# Side-chain swaps in a minibinder against a DUF3077 domain

The most distinctive residue of this site is a lone phenylalanine, set among helices rich in leucine and alanine and dotted with charges. The target is a DUF3077 domain-containing protein from Pseudomonadota, and the binder is a 94-residue design with three helices.

Target sequence: MTEHTIPANAEGLSKNQDKIKSAFETGLTLAALLNVCRAAVHLIEDDDGQFSKTVPGNLGKVLEHAEHLATDVLIGLEMAGAV

Starting binder: KKTKKKLKKRMKSILNFYEKPIFKRLKKQQKRIDKNKNDDGDGDDDDDSESLSKLRDTLRENKKDLEEDIDDEDDEEIEERLRKLYRERLRERR

Co-folded model of the target and the binder:
């Protein structure tokens, strides 16, 4: 069971602080994700190896997720009442 | 070669799309948190300032490497896709 997965709800923090913290953490995750993707791109060779054949497609999928994270951050900040 | 360049342009577009608005809003929201230290927010900004600085440094590092390899930023097609995605997700919340 995953009862341990509800640790952060209703901690007494304002809902505004929760949204800001979540947006900040998502932004950090996005930055880290892009950093890893950048490193992986540097490793892509122009060859027929398994890495060079599969990673570009996987990077595309990961970057699509990164795009979703970026919009989530912006929406989260907007919902927190940021202008 | 071309694949690497395309992927790097996509990453650069993502960074450009969210970097300025996010930093601006995060910095503003961090100021509001600092001023709203009604709970135990001692105001040791280091935790919050350090986190914001870490995000900025990570984004800057990612962007620096990408811009050195990709000089043009004609990612208007990618940016338009990002705007469309943003509007769709925002609509879901409205």
């Amino acid at each position: 069971m995953t009862e341990h997965t509800i640790p952060a709800n209703a901690e007494g923090l304002s809902k505004n602080q929760d949204k800001i913290k979540s947006a900040f953490e998502t932004g950090l995750t996005l930055a880290a994700l892009l950093n890893v993707c950048r490193a992986a791109v540097h490793l892509i060779e122009d060859d027929d190896g398994q890495f060079s054949k599969t990673v570009p497609g996987n990077l595309g999928k990961v970057l699509e997720h990164a795009e979703h994270l970026a919009t989530d951050v912006l929406i989260g900040l907007e919902m927190a009442g940021a202008v | 070669k071309k694949t690497k360049k395309k992927l790097k342009k996509r990453m650069k577009s993502i960074l450009n799309f969210y970097e300025k608005p996010i930093f601006k809003r995060l910095k503003k929201q961090q100021k509001r948190i600092d001023k709203n230290k009604n709970d135990d927010g001692d105001g040791d900004d280091d935790d919050d300032s350090e986190s914001l600085s870490k995000l900025r440094d990570t984004l800057r590092e990612n962007k620096k490497d990408l811009e050195e390899d990709i000089d043009d930023e004609d990612d208007e097609e990618i940016e338009e896709r990002l705007r469309k995605l943003y509007r769709e997700r925002l609509r879901e919340r409205r």

All structures and outcomes here are computed, so a prediction, not an experiment, settles each verdict. Every swap is made in the binder, and each trial is compared with the reference, meaning the best design so far.

## Trial 1: Position 89

Changing arginine 89 to histidine has a negative predicted effect. Arg89, in helix 3, lies against the target's His68, Thr71, Asp72 and Ile75 and forms a salt bridge with Asp72. Histidine hydrogen-bonds to His68 and Asp72, but the bridge goes. A shorter, mostly neutral side chain probably makes a poorer partner for that carboxylate.

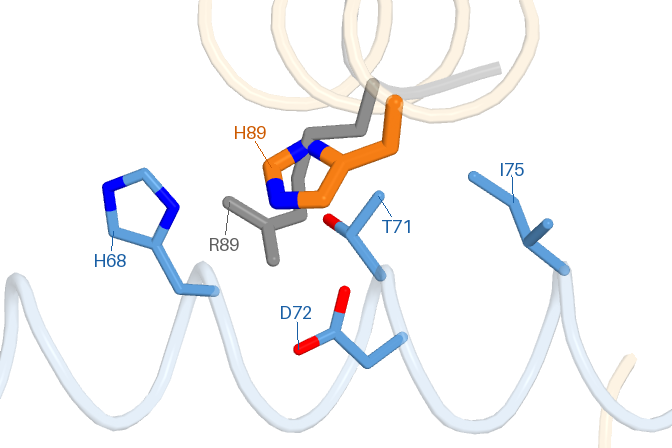
Arginine 89 to histidine beside target His68, Thr71, Asp72 and Ile75, with the old side chain gray, the new one orange and target residues blue. Dashes in these pictures mark polar contacts in a single prediction; the text goes by what most predictions agree on, which may be fewer bonds.

## Trial 2: Positions 10 and 26

With arginine 10 to isoleucine and leucine 26 to isoleucine, both in helix 1, the design scores above the reference and replaces it. Ile10 keeps contact with the target's Leu63, giving up arginine's salt bridge to Glu67 and hydrogen bond to the Gly60 backbone. Ile26 loses leucine's contacts with target Phe24 and Leu77.

Meanwhile, binder Ile14 reaches target Leu30 and Ala66, and binder Phe17 reaches Ala70. Better nonpolar seating of the helix may outweigh the losses, though neither swap can be credited alone.

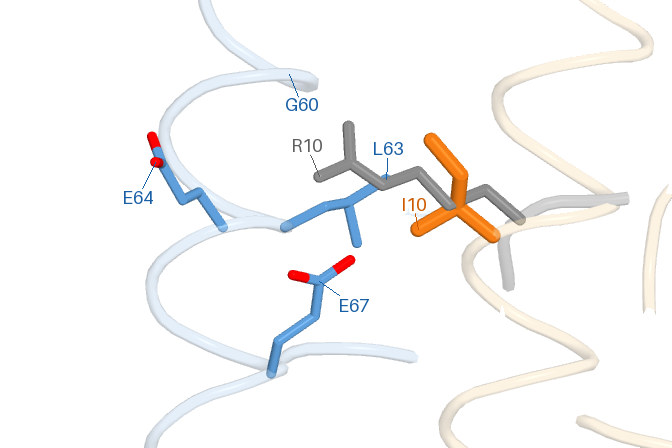
Arginine 10 to isoleucine, with target Gly60, Leu63, Glu64 and Glu67.

## Trial 3: Positions 11 and 21

Methionine 11 to phenylalanine, paired with proline 21 to phenylalanine, scores far below the reference. No reliable complex is predicted. In helix 1, Met11 had nestled among the target's Leu34, Cys37, Arg38, Val41 and Leu63, while Pro21 touched Leu74. A rigid ring may crowd the space around Met11, or removing proline may reshape the helix.

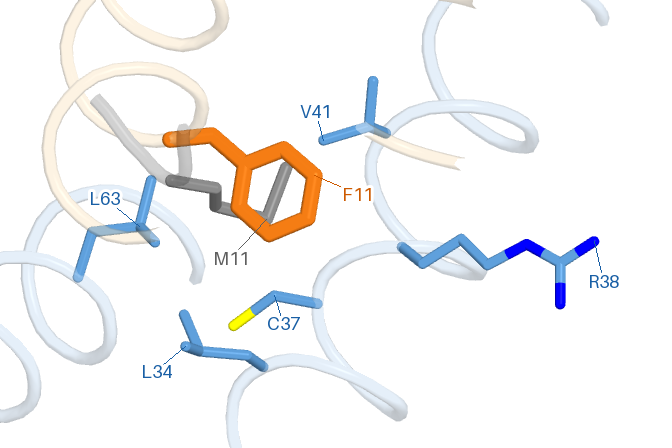
Methionine 11 to phenylalanine, with target Leu34, Cys37, Arg38, Val41 and Leu63.

## Trial 4: Positions 8, 11, 61 and 89

This trial combines lysine 8 to arginine, methionine 11 to leucine, glutamate 61 to aspartate and arginine 89 to lysine. The predicted effect is strongly negative.

Arg8 adds a salt bridge to the target's Glu45, and position 61 has no lasting contact either way. Leu11 retains only target Leu34 and Arg38. Lys89 preserves the bridge to target Asp72 but drops the hydrogen bond to Thr71. Conservative swaps can be costly together, and the blame here cannot be assigned.

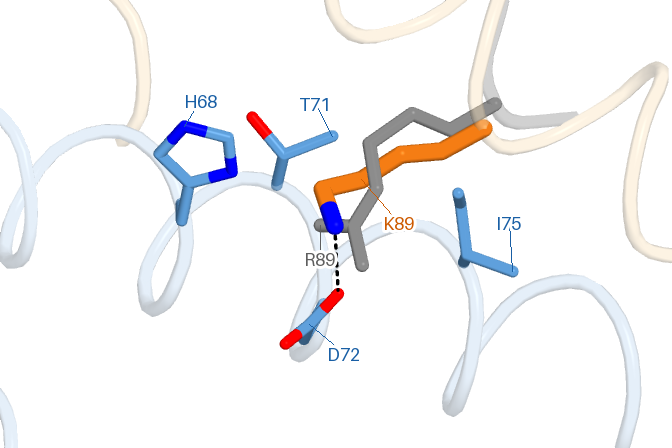
Arginine 89 to lysine, with target His68, Thr71, Asp72 and Ile75.

## Trial 5: Position 55

Swapping leucine 55 to asparagine puts the design below the reference. Leu55, in helix 2, rests on the target's Gly27 and Leu28, whereas asparagine touches Phe24 and Leu28. Those greasy side chains offer an amide no hydrogen bonds, which likely explains the drop.

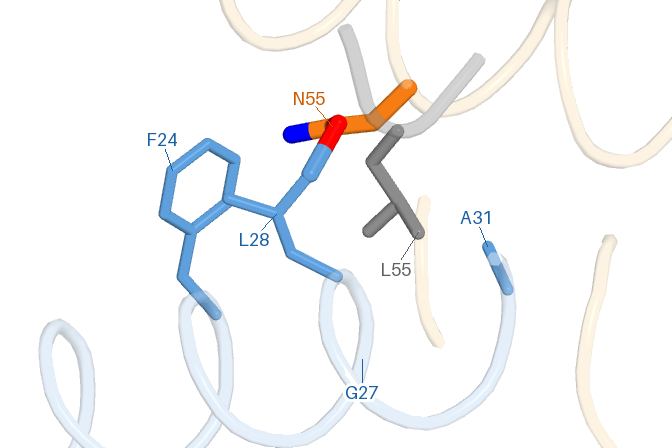
Leucine 55 to asparagine, with target Phe24, Gly27, Leu28 and Ala31.

## Trial 6: Position 11

On its own, methionine 11 to leucine scores about level with the reference and is not carried forward. Leucine keeps the target's Leu34, Cys37, Arg38 and Leu63, losing only Val41. The pocket seems to accept either aliphatic side chain, so this swap alone does not account for trial 4.

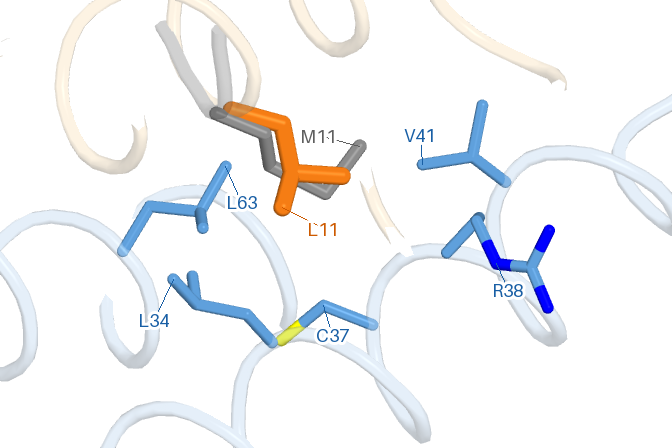
Methionine 11 to leucine, with target Leu34, Cys37, Arg38, Val41 and Leu63.

## Trial 7: Positions 2, 44, 54 and 69

For lysine 2 to leucine, aspartate 44 to glutamate, lysine 54 to arginine and aspartate 69 to phenylalanine, the predicted effect is positive. All four enter the reference.

The old residues had little or no contact with the target. From the loops, Leu2 now touches target Pro56 and Glu44 hydrogen-bonds to Gln17. In helix 2, Arg54 leans on target Phe24, and Phe69 covers Arg38, Val41 and His42. A ring plausibly suits that broad patch, but the gain belongs to the set.

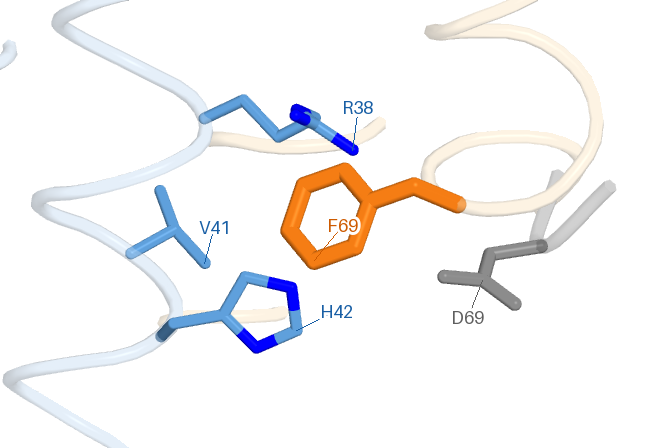
Aspartate 69 to phenylalanine, with target Arg38, Val41 and His42 and the old binder laid onto the new pose.

## Trial 8: Position 55

Leucine 55 to methionine lifts the design above the reference, and the swap stays. In the current model, leucine touches the target's Phe24 and Gly27, while methionine spans Phe24 and Leu28. Asparagine reached the same pair, so the advantage probably comes from covering it with a flexible, nonpolar chain. Elsewhere, binder Lys8 gains a salt bridge to target Glu45, and binder Arg25 loses one to Glu78.

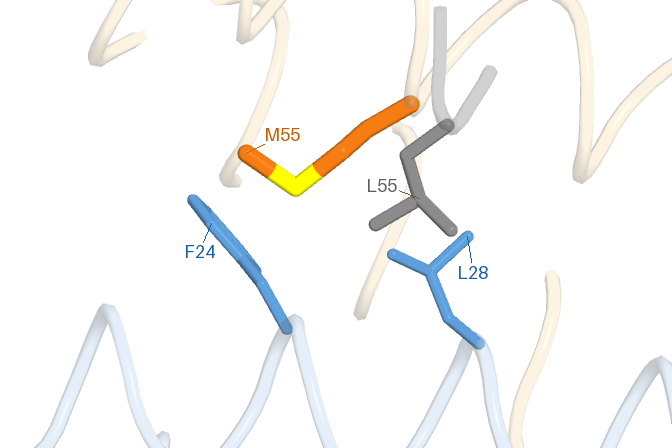
Leucine 55 to methionine, with target Phe24 and Leu28 and the old binder laid onto the new pose.

## Trial 9: Positions 26 and 66

The predicted effect of isoleucine 26 to tyrosine with leucine 66 to arginine is negative. Ile26 has by now settled against the target's Phe24, which tyrosine only grazes. Leu66, in helix 2, sits on target Leu34 and Arg38, and arginine holds neither. Repulsion from Arg38 is plausible, although either swap could be responsible.

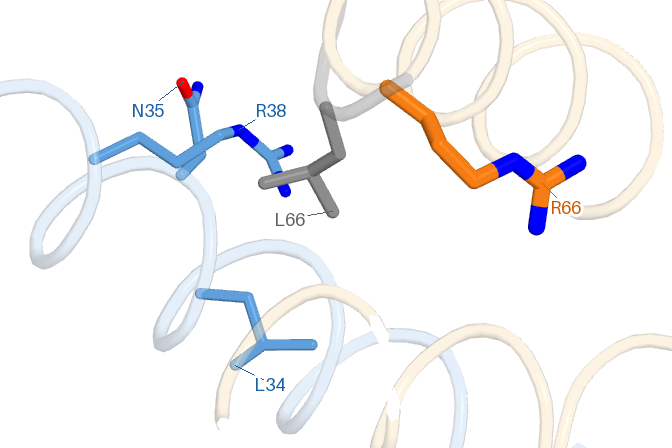
Leucine 66 to arginine, with target Leu34, Asn35 and Arg38.

## Trial 10: Positions 2, 4, 17 and 81

Together, leucine 2 to glutamate, lysine 4 to arginine, phenylalanine 17 to methionine and arginine 81 to valine score far below the reference. The model finds no dependable placement.

Leu2 had only brushed the target, but Lys4 lay along its Val41, Ile44 and Glu45, Phe17 covered its Ala70, Thr71 and Leu74, and Arg81 paired with its Glu67. Losing both a ring and a salt bridge may be too much.

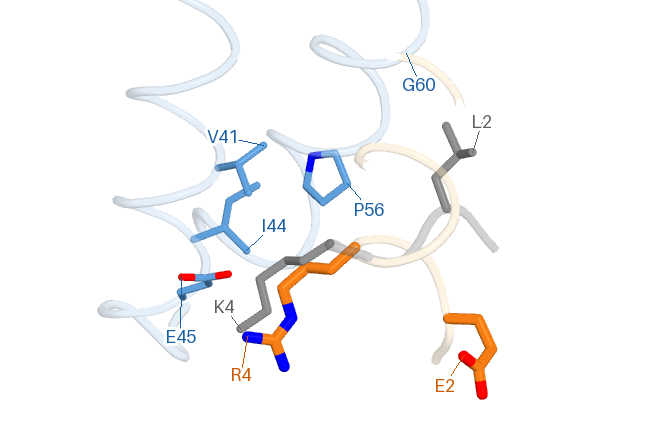
Lysine 4 to arginine and leucine 2 to glutamate, with target Val41, Ile44, Glu45, Pro56 and Gly60.

## Trial 11: Positions 21 and 22

Proline 21 to isoleucine plus isoleucine 22 to valine has a strongly negative predicted effect, leaving the binding mode uncertain. Pro21 had touched the target's Leu74, and Ile22 its Phe24 and Val73. Valine may be too short to span that pair, or proline may set a local backbone shape that isoleucine cannot.

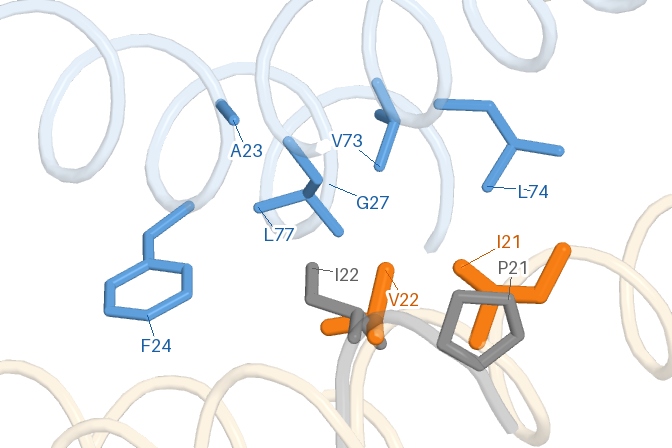
Isoleucine 22 to valine and proline 21 to isoleucine, with target Ala23, Phe24, Gly27, Val73, Leu74 and Leu77 and the variant laid onto the earlier pose.

## Trial 12: Position 92

With glutamate 92 to lysine, the design lands far below the reference. Neither residue makes a stable target contact from this spot in helix 3, so the contacts do not explain the result. Reversing a charge in an arginine-rich stretch might unsettle the binder itself.

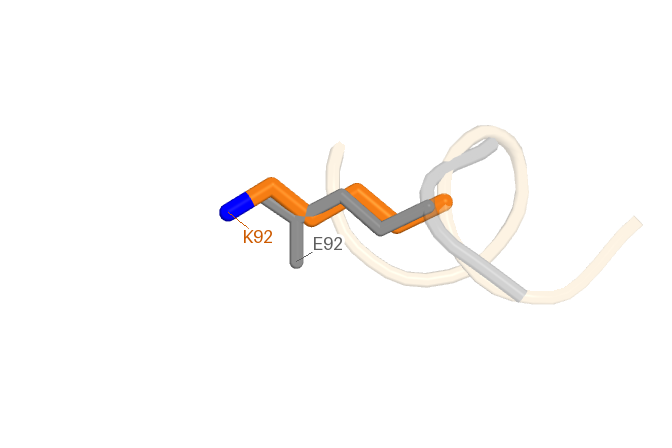
Glutamate 92 to lysine, with no target residue close enough to draw.

## Trial 13: Position 89

Arginine 89 to tyrosine scores far below the reference, with no trustworthy docked structure. Arginine had hydrogen-bonded to the target's Thr71 and His68 backbone while pairing with Asp72. Tyrosine is uncharged and its ring is rigid. Read alongside histidine, this suggests that the spot favors arginine's reach and charge.

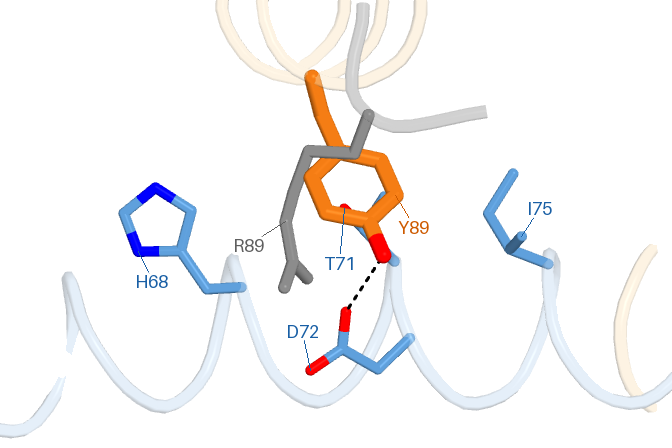
Arginine 89 to tyrosine, with target His68, Thr71, Asp72 and Ile75.

## Trial 14: Position 51

The predicted effect of serine 51 to methionine is negative. Ser51, in helix 2, has no persistent target contact, while methionine reaches the target's Lys21 and Phe24. However, binder Ile22 and Arg25 both lose Phe24, so the newcomer may be displacing better-placed neighbors.

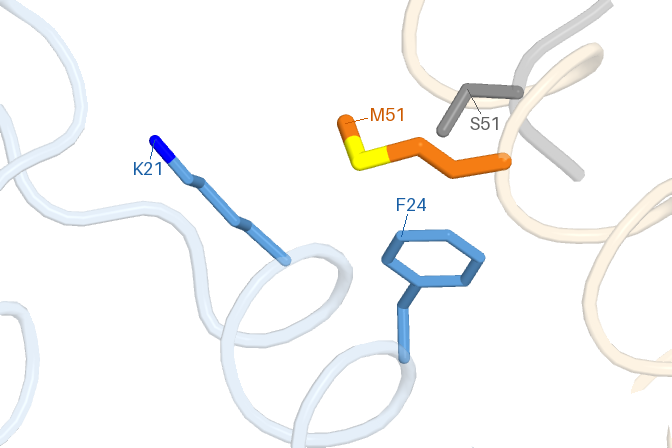
Serine 51 to methionine, with target Lys21 and Phe24 and the old binder laid onto the new pose.

## Trial 15: Positions 4 and 29

Lysine 4 to isoleucine and glutamine 29 to lysine, both in helix 1, come out roughly neutral, so the reference stands. Ile4 keeps the target's Ile44 and Glu45 but not Val41. Lys29 merely skims target Phe24, giving up glutamine's hydrogen bond to Gln17 and its contact with Ile20. These edge positions appear tolerant, unless the two effects cancel.

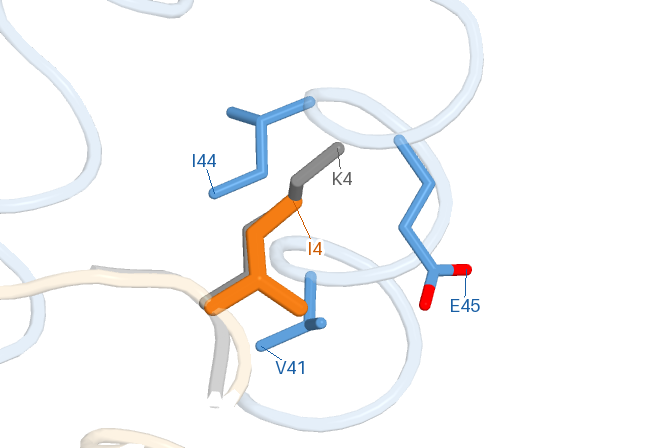
Lysine 4 to isoleucine, with target Val41, Ile44 and Glu45.

## Trial 16: Positions 21, 59, 65 and 69

Combining proline 21 to alanine, leucine 59 to lysine, aspartate 65 to glutamate and phenylalanine 69 to leucine gives a strongly negative predicted effect. No convincing complex emerges.

Asp65 had hardly engaged the target, but Pro21 touched its Leu74, Leu59 its Leu28, and Phe69 its Arg38, Val41 and His42. A charge on a nonpolar patch, a smaller side chain at 69 and the missing proline are all plausible causes.

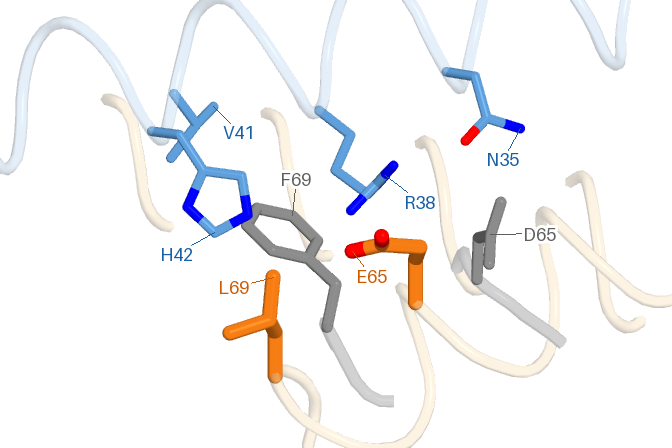
Phenylalanine 69 to leucine and aspartate 65 to glutamate, with target Asn35, Arg38, Val41 and His42 and the variant laid onto the earlier pose.

## The resulting design

The best design is the one from trial 8, which carries the swaps of trials 2, 7 and 8. It scores far above the start, and its interface is predicted with confidence.

Final binder: KLTKKKLKKIMKSILNFYEKPIFKRIKKQQKRIDKNKNDDGDGEDDDDSESLSRMRDTLRENKKDLEEFIDDEDDEEIEERLRKLYRERLRERR

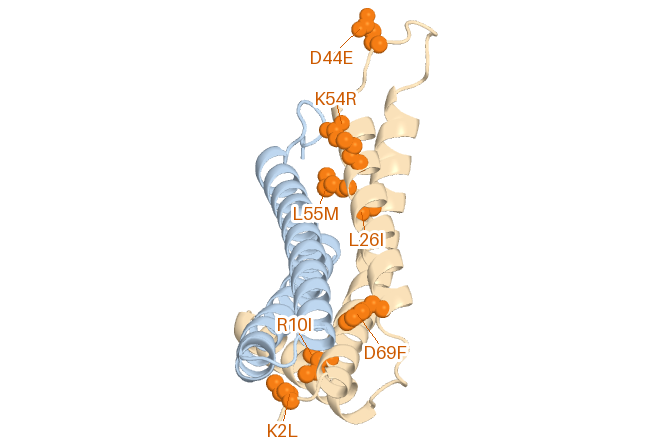
The whole final complex, with the target pale blue, the binder pale orange and side chains that differ from the start as orange spheres.

## What this target wants

The predictions favor a largely nonpolar helix 1. That means methionine or leucine at binder position 11, facing target Leu34, Cys37 and Leu63, with Ile10, Ile14, Phe17 and Ile22 extending the contact. In helix 2, they favor methionine at 55 over target Phe24 and Leu28. Leu59, Leu66 and Phe69 complete that face, though none was tested alone.

In helix 3, the clearest preference is for Arg89 opposite target Asp72. Binder Arg81 pairs with target Glu67, while binder Leu85, Tyr86 and Leu90 cover the surface around target Thr71 and Ile75.

The modelled results argue against asparagine at binder position 55, histidine or tyrosine at 89, methionine at 51 and lysine at 92. Binder Pro21 also looks worth keeping: every design that replaced it lost a reliable predicted complex, although each carried other swaps too.